# A minibinder against the UPF0282 protein ENO55_04305

The target is the UPF0282 protein ENO55_04305 from Thermoprotei, or possibly one domain of it: MLEIKPLAFDSLGVRSMATFISTPDVNIIIDPSASLAPLRYGLPPHELEIETLHNSIEVIKNYISFSDVVIITHYHYDHHDPGKLIPLELLASKELLVKDPVNMINVSQRIRASKFLRGVKEVGANIKIADSREFKYGKTLITVSRPQQHGNNDKLGYVLMVSIRYEGYSVIFTSDIEGFLNDYSMKFIERADVAIVDGPPTYLINNAYSEDEIRSCIENLAILSKKVSKLVIDHHMLRDLNYRNVFNIIKDLSGVNVITAAEFLGLEPNLLEARRRELYRRSSPPTT

The starting design is a helical minibinder of 64 residues: MTYAEMYRANPEKFKEALKEVAALYGETYEDNEEDFDELLQILQDYKEDNGMTAEEFYERYVAR

Here is the predicted structure of the unmutated complex.
């Protein structure tokens, strides 16, 4: 039996896609990190966001300890921690499957990758480049995609999608594709029973993304919703308070309900970053 | 000093400083919400690589 546990996501109050996957053969954690936007609406993180981050980090640390394999799909700080909140020593003796630190990677992430990989090597992690490769642990098959654009252009580099299959059951994790789907990624994702997908950043419409780009992303998500057993859409799209309207559009197009990671866990979504203005209006203490 | 405080003090200078720092890392970014977040991450890297406090960054790049 393949077990899926979302650990931290934007629908759970922090920037993250940290996910734990367990099979009878192996325990896997993907992108074990979380962070907060340093600015949203011109405001710093609210105290509730900071509290939620620390709680999420403790959960992630516990699941790292249970994990045999750690997967790093790219080197943004909501996907890898360089030893700031999560001691690198926790990665000792783990098998690390990582995005190639020198090829198909932007300059800033190459620098972050070099520092991180040096640090985890020093504590005794076993590092393997994961791009376009397969890894087998008993009956469990991990398939890693070729690098995919982080969104609608390559300015933010590339990410790895991950498929984990056990006895005919599969989960697919997209990382930060931002709902930007091409023929390759569609074919990769449609093979899933459960697909955990970074949705398009609808809160950036007519800024980073055009209306036509967002519409195309939504249409492709509707197609995927009919092909997989469960489509979980979270991360970038859950920075938009109006995300439910987008889910309704997908339902109208496909006839299929889609869910957040919070709802996958049976929880109510809590978009703390998107609510930052509201949080400051209701609960900001006086400054002195 | 927080990034929010620097931004409120002089948003145009703060954005210019972020873009200047990005260029030192070989990156060029358009001024938008997604690229702004990445510029903040690069700024954090820059400060750590150079042992620079937030106050030192502010005085050198934003206050002037």
């Amino acid at each position: 039996m393949l077990e899926i546990k979302p650990l931290a996501f934007d629908s759970l109050g922090v920037r993250s896609m940290a996910t734990f996957i367990s099979t009878p053969d192996v325990n896997i954690i993907i992108d074990p990190s979380a962070s907060l936007a340093p600015l949203r609406y011109g405001l710093p993180p609210h105290e509730l966001e900071i509290e939620t981050l620390h709680n999420s980090i403790e959960v992630i640390k516990n699941y790292i300890s249970f994990s045999d394999v750690v997967i790093i799909t790219h080197y943004h700080y909501d996907h890898h921690d360089p030893g700031k909140l999560i001691p690198l020593e926790l990665l000792a003796s783990k098998e690390l499957l990582v995005k190639d630190p020198v090829n198909m990677i932007n300059v800033s992430q190459r620098i972050r990758a070099s520092k991180f990989l040096r640090g985890v090597k020093e504590v005794g992690a076993n590092i393997k480049i994961a791009d376009s490769r397969e890894f087998k642990y008993g009956k469990t098959l991990i398939t890693v995609s070729r690098p995919q654009q982080h969104g609608n252009n390559d300015k933010l580099g590339y990410v790895l999608m991950v498929s984990i299959r056990y006895e005919g059951y599969s989960v697919i994790f997209t990382s930060d594709i931002e709902g930007f789907l091409n023929d390759y990624s569609m074919k990769f994702i449609e093979r899933a029973d459960v697909a955990i997908v970074d949705g398009p950043p609808t809160y950036l419409i007519n800024n980073a993304y055009s209306e036509d780009e967002i519409r195309s992303c939504i249409e492709n998500l509707a197609i995927l919703s009919k092909k997989v057993s469960k489509l979980v859409i979270d991360h970038h799209m859950l920075r938009d308070l109006n995300y439910r309207n987008v889910f309704n559009i997908i339902k109208d197009l496909s006839g299929v309900n889609v869910i957040t990671a919070a709802e996958f866990l049976g929880l109510e979504p809590n978009l703390l970053e998107a609510r930052r203005r509201e949080l400051y209006r209701r609960s900001s203490p006086p400054t002195t | 000093m927080t990034y929010a405080e620097m931004y409120r003090a002089n948003p145009e200078k703060f954005k210019e400083a972020l873009k200047e720092v990005a260029a030192l890392y070989g990156e060029t970014y358009e001024d938008n919400e997604e690229d702004f977040d990445e510029l903040l991450q690069i700024l954090q890297d820059y400060k750590e690589d150079n042992g620079m406090t937030a106050e030192e960054f502010y005085e050198r790049y934003v206050a002037r």

The site consists largely of loops. The target's P38, L39 and P44 form a nonpolar edge, met in part by the binder's first helix. The binder's acidic third helix runs past target H76 and Y77 and pairs with the basic residues R15, K84, R112 and K115. Its beginning lies near target L156, E178 and L204, while the second helix and the loop after it meet target V107, S108 and I111.

Every structure and binding effect described here is computed rather than measured. Each variant is built on, and compared with, the best design so far, called the reference.

## D45W

For D45W, the prediction is much worse binding. In the third helix, binder D45 forms a salt bridge with target R112 and lies against target Y77, to which it also hydrogen-bonds. With tryptophan, the binder cannot be placed reliably on the target. Lost charge and added bulk are both plausible causes, and the starting design remains the reference.

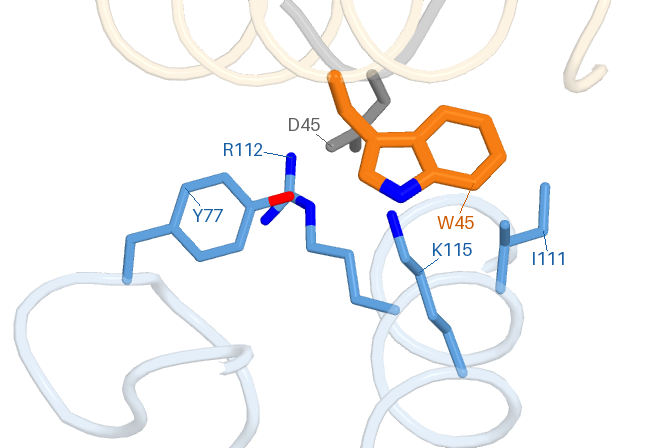
D45W, with the old side chain in gray, the new one in orange, and target Y77, I111, R112 and K115 in blue. The close-ups each come from a single predicted structure, whose polar contacts are dashed; the text follows the consensus of the predictions, so the two can differ.

## R8E+I42F

The computed consequence of R8E+I42F is that binding worsens greatly. Binder R8, in the first helix, only grazes target G42 and P44, while binder I42, in the third, rests against target S108. The variant yields no trustworthy arrangement of the complex. Phenylalanine may crowd the helix face, but its effect cannot be separated from the charge reversal at position 8. Neither is kept.

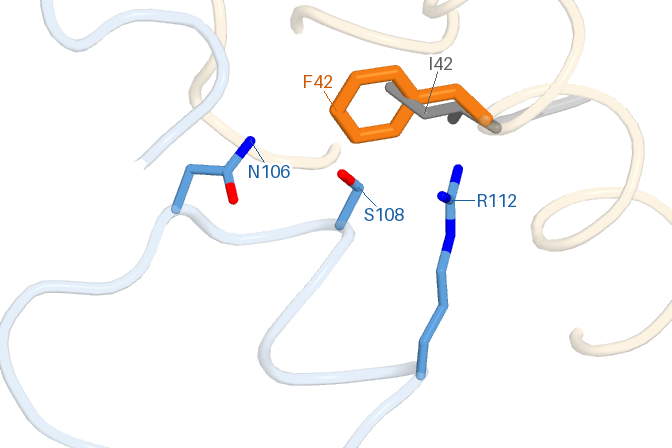
I42F beside target N106, S108 and R112.

## E34R

Carrying E34R, the binder is predicted to bind far more readily. Binder E34, early in the third helix, touches target L156 but sits close to the like charge of target E178. Arginine forms a salt bridge with E178, hydrogen-bonds to target N153 and the H150 backbone, and lies against L156 and A208. Nearby, binder D35 gains a salt bridge to target K155, and the backbone of binder E33 bonds to target N207.

The likely explanation is that repulsion becomes attraction, through a side chain long enough to reach several hydrogen-bond acceptors. This variant becomes the reference.

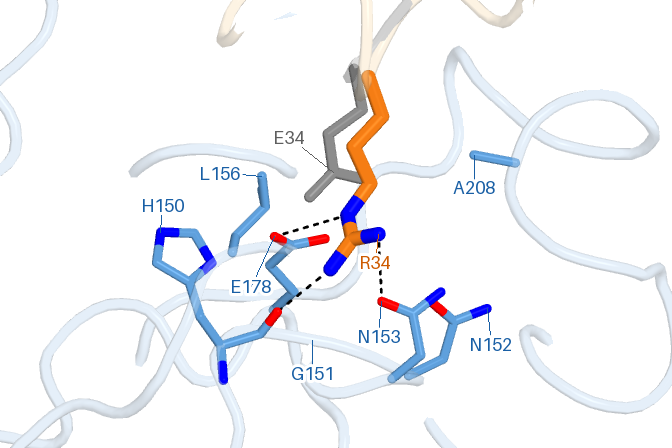
E34R among target H150, N153, L156, E178 and A208.

## E48D

In the presence of E48D, modelled binding appears diminished. Binder E48, late in the third helix, forms a salt bridge with target K84, which aspartate scarcely reaches. The charge is the same, so the missing methylene group probably accounts for the loss. E48 stays.

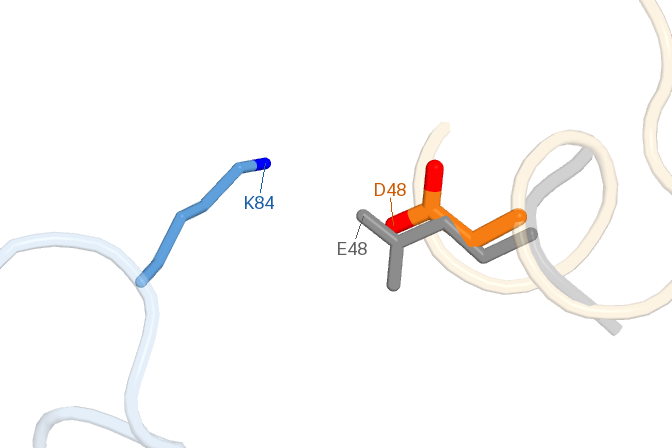
E48D opposite target K84.

## Y7G+D37P+L40Y

Y7G+D37P+L40Y is expected to make a much looser binder than the reference. Glycine removes the packing of binder Y7 against target L39 and G42, and proline removes the salt bridge from binder D37 to target R15. Tyrosine at position 40 meets target P38, as leucine does. Binder A4 and R8 also lose their contacts, although the binder's loop gains hydrogen bonds to target N106 and K155.

Glycine and proline both tend to destabilize helices, which may compound the damage, but no single substitution can be blamed. All are discarded.

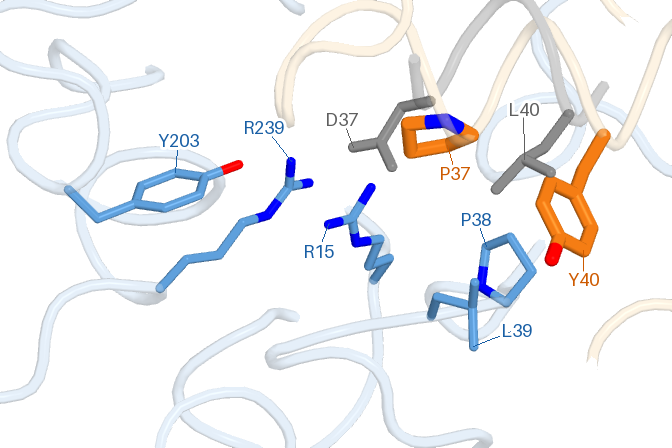
D37P+L40Y near target R15, P38 and L39.

## R8L+D37Q

The prediction for R8L+D37Q is worse binding. In the current reference, binder R8 hydrogen-bonds to the backbone of target G42, which a leucine side chain cannot do. Binder Q37 exchanges the salt bridge to target R15 for a hydrogen bond to the target's L39 backbone, and binder R34 loses its packing against target E178. A neutral amide may be a poor replacement for the ion pair, though either substitution could be responsible. The reference stands.

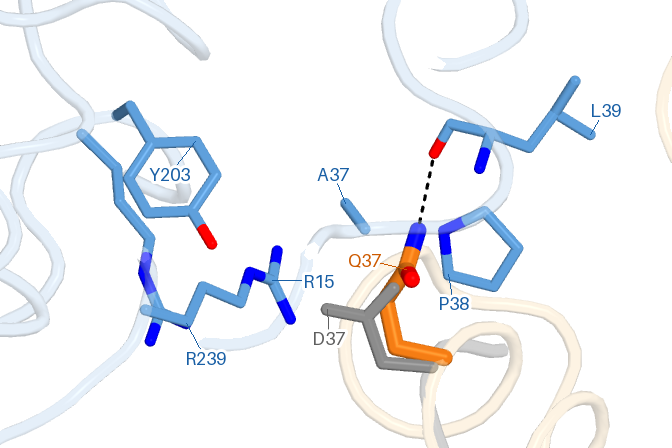
D37Q with target R15, P38 and L39.

## E33M+R34T+D37W

When E33M+R34T+D37W is introduced, computed binding worsens sharply. Binder M33 preserves the contacts with target L204 and N207. Threonine at position 34 retains only target L156, giving up arginine's salt bridge and hydrogen bonds. Binder W37 spreads over target R15, L36, A37 and P38 but offers R15 no countercharge. The added packing apparently cannot repay the lost polar interactions, and the variant is dropped.

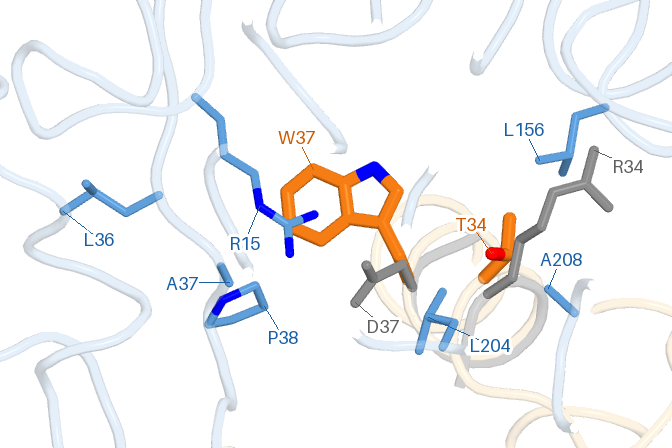
R34T+D37W with target R15, L36, A37, P38, L156 and A208.

## Q41E

With Q41E, the binder is predicted to bind about as before. Binder Q41, midway along the third helix, lies against target Y77 and hydrogen-bonds to target R112. Glutamate makes a salt bridge to R112 and a hydrogen bond to the Y77 backbone. However, it also approaches the negative target D78, and binder E38 loses its own salt bridge to R112. Gains and costs seem to cancel, and the reference is unchanged.

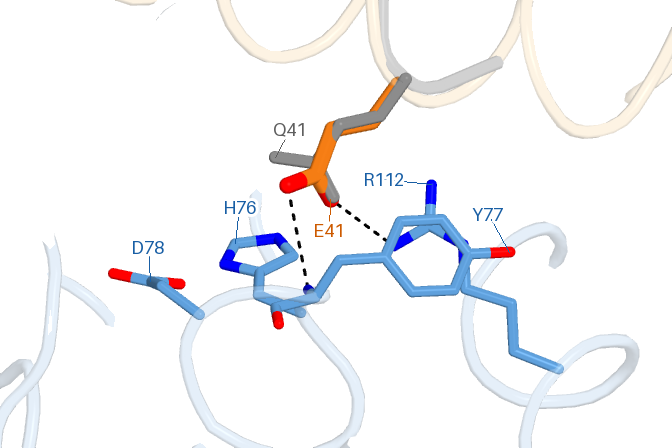
Q41E among target H76, Y77, D78 and R112.

## E38D

In the presence of E38D, predicted binding appears essentially unaffected. Binder E38, in the third helix, hydrogen-bonds to target H76 and S108 and pairs with R112, whereas aspartate keeps only the packing against target L156. New hydrogen bonds from binder E27 to target N106 and from binder Q41 to the target's Y77 backbone may compensate, but the contacts do not fully explain the tolerance. E38 is retained.

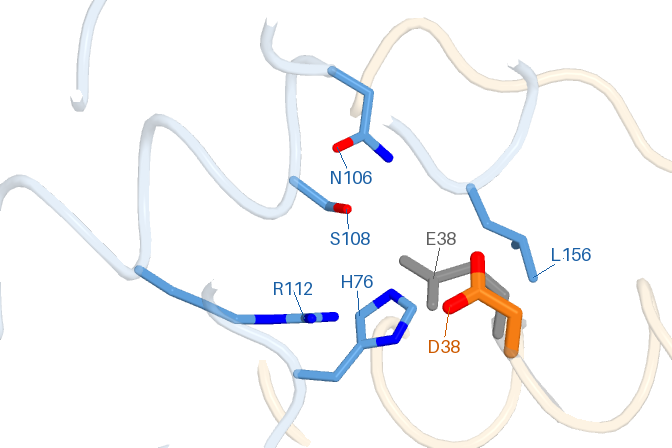
E38D with target H76, S108, R112 and L156.

## E27F+E30D

E27F+E30D, in the loop before the third helix, is expected to give a tighter binder. Binder E27 hydrogen-bonds to the backbone of target V107 and S108; phenylalanine instead lies against target K155 and L156. Position 30 keeps its salt bridge to K155. Binder Y25 gains contact with target S108, while binder I42 and D45 lose some packing.

The ring plausibly benefits from covering leucine and the aliphatic part of lysine, although this variant does not isolate it. Both substitutions enter the reference.

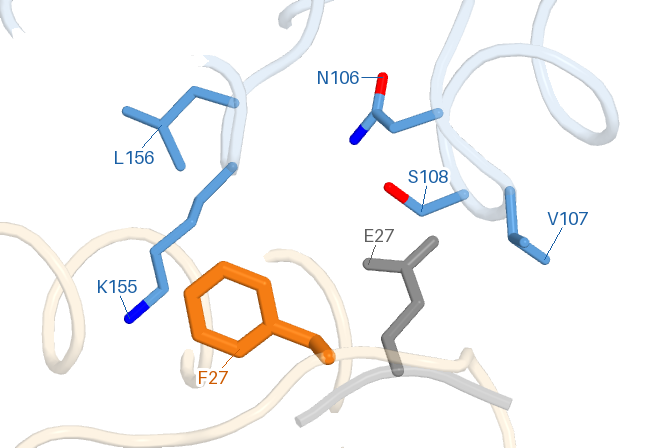
E27F with target V107, S108, K155 and L156.

## R8Q+Q41E+Q44E

For R8Q+Q41E+Q44E, the prediction is better binding. Binder Q8 hydrogen-bonds to the backbone of target G42, which R8 only brushes in this reference. Binder E41 again pairs with target R112 and bonds to the Y77 backbone, resting against H76 and Y77 with D78 still close. In the third helix, binder Q44 has no stable partner, but E44 forms a salt bridge with target K84.

Since Q41E alone is neutral in an earlier reference, the gain may come from the other substitutions or from the combination. All three are carried forward.

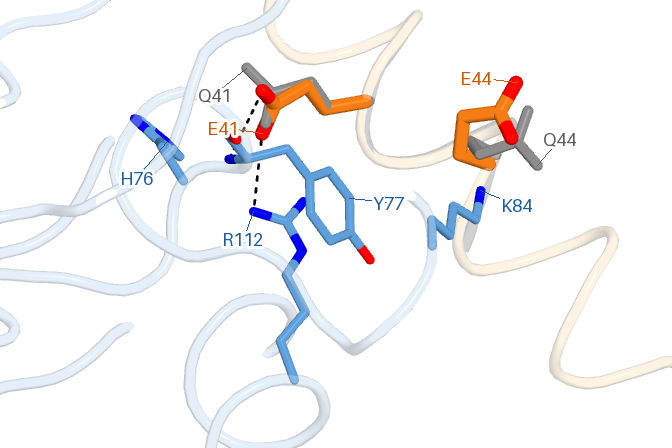
Q41E+Q44E facing target H76, Y77, K84 and R112.

## A4L

The modelled consequence of A4L is that binding worsens. Binder A4, in the first helix, sits against target P44, whereas leucine meets target G42. Binder Y7 loses target L39, binder Q8 loses its hydrogen bond, and binder E41 loses target H76, though binder E48 regains its bridge to K84. The larger side chain probably shifts the helix on the target's nonpolar edge. Alanine stays.

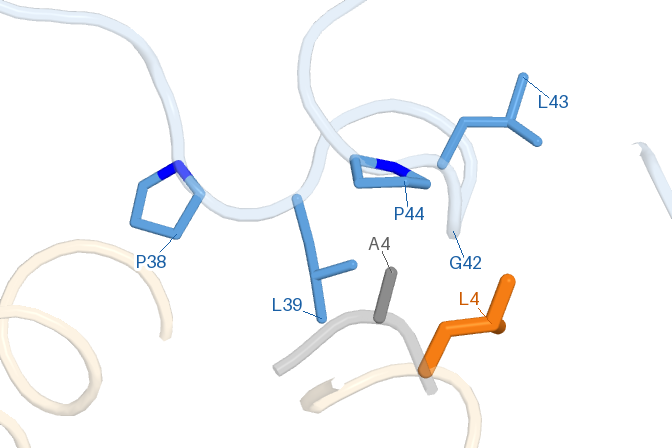
A4L beside target L39, G42 and P44.

## E38I+D45Y

Bearing E38I+D45Y, the binder is predicted to bind far less readily. Binder E38 hydrogen-bonds to target H76 and S108, and binder D45 engages target Y77 and R112. Without these carboxylates, no dependable model of the complex emerges. The resemblance to D45W suggests that an aromatic ring is unsuitable at position 45, although isoleucine may contribute. Neither substitution is adopted.

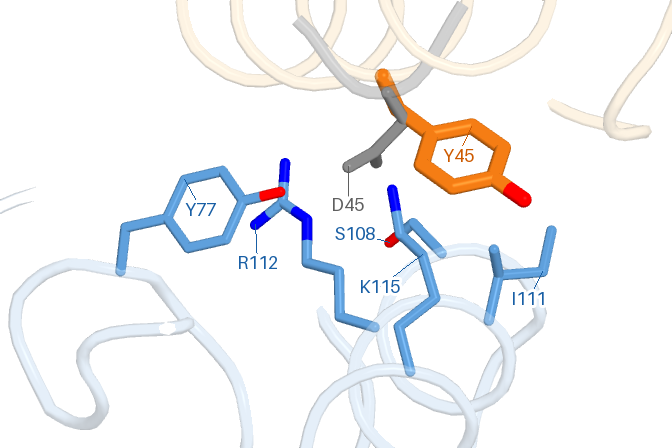
D45Y near target Y77, I111, R112 and K115.

## F27E

In the presence of F27E, computed binding appears diminished. Binder E27 recovers its hydrogen bonds to the backbone of target V107 and S108, but the ring's packing against target K155 and L156 disappears. So do the backbone bond from binder T28 to K155 and the contact of binder Y25 with S108.

Because D30 remains, this reversal isolates position 27. Nonpolar packing seems worth more here than hydrogen bonds that require a carboxylate to shed water. F27 is kept.

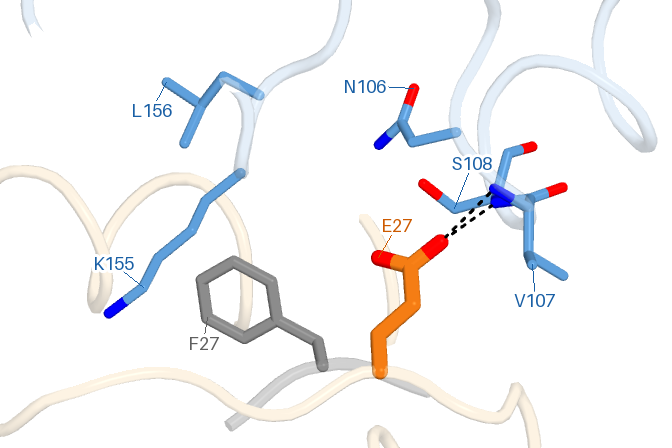
F27E with target V107, S108, K155 and L156.

## A4Y+D30W

A4Y+D30W is expected to make the binder much looser. Binder Y4 covers more of the target than alanine does, touching L39, G42, L43 and P44, but binder Q8 loses its hydrogen bond. In the loop, W30 finds no lasting contact, and target K155 loses both its salt bridge to that position and its bond to binder T28. Either site could account for the result, and the reference stands.

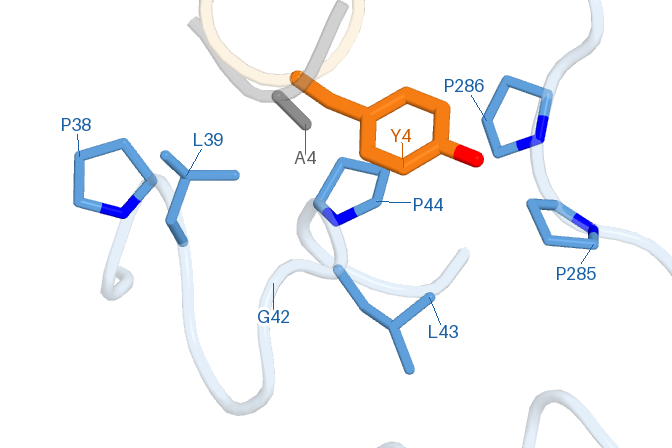
A4Y against target L39, G42, L43 and P44.

## The final design and what the target wants

The best design carries R8Q+E27F+E30D+E34R+Q41E+Q44E, has a confidently modelled interface, and is predicted to bind far better than the start: MTYAEMYQANPEKFKEALKEVAALYGFTYDDNERDFDELLEILEDYKEDNGMTAEEFYERYVAR

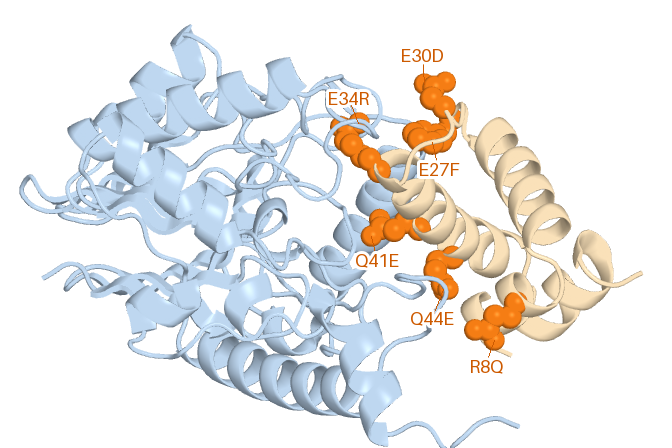
The final complex, with the target in pale blue, the binder in pale orange, and side chains that differ from the start as orange spheres.

The predictions favor a third helix that matches the target's charges locally. The clearest gain comes from arginine at binder position 34, facing target E178. Further along, they favor acids: binder D37 for target R15, and especially D45 for target Y77 and R112. Binder E41 and E44, facing target R112 and K84, are supported only as part of a group with Q8. Glutamate does better than aspartate at position 48, at least before E44 is present, while position 38 accepts either.

In the binder's loop, the predictions favor phenylalanine at 27 against target K155 and L156, probably with an acid at 30. In the first helix they favor a small residue at 4, which appears to let Y7 and Q8 settle against target L39 and G42. They argue against aromatic residues at 45, bulk at 4 and, on the evidence of combined substitutions, against removing the charges at 34 and 37 or placing glycine and proline in the contact helices.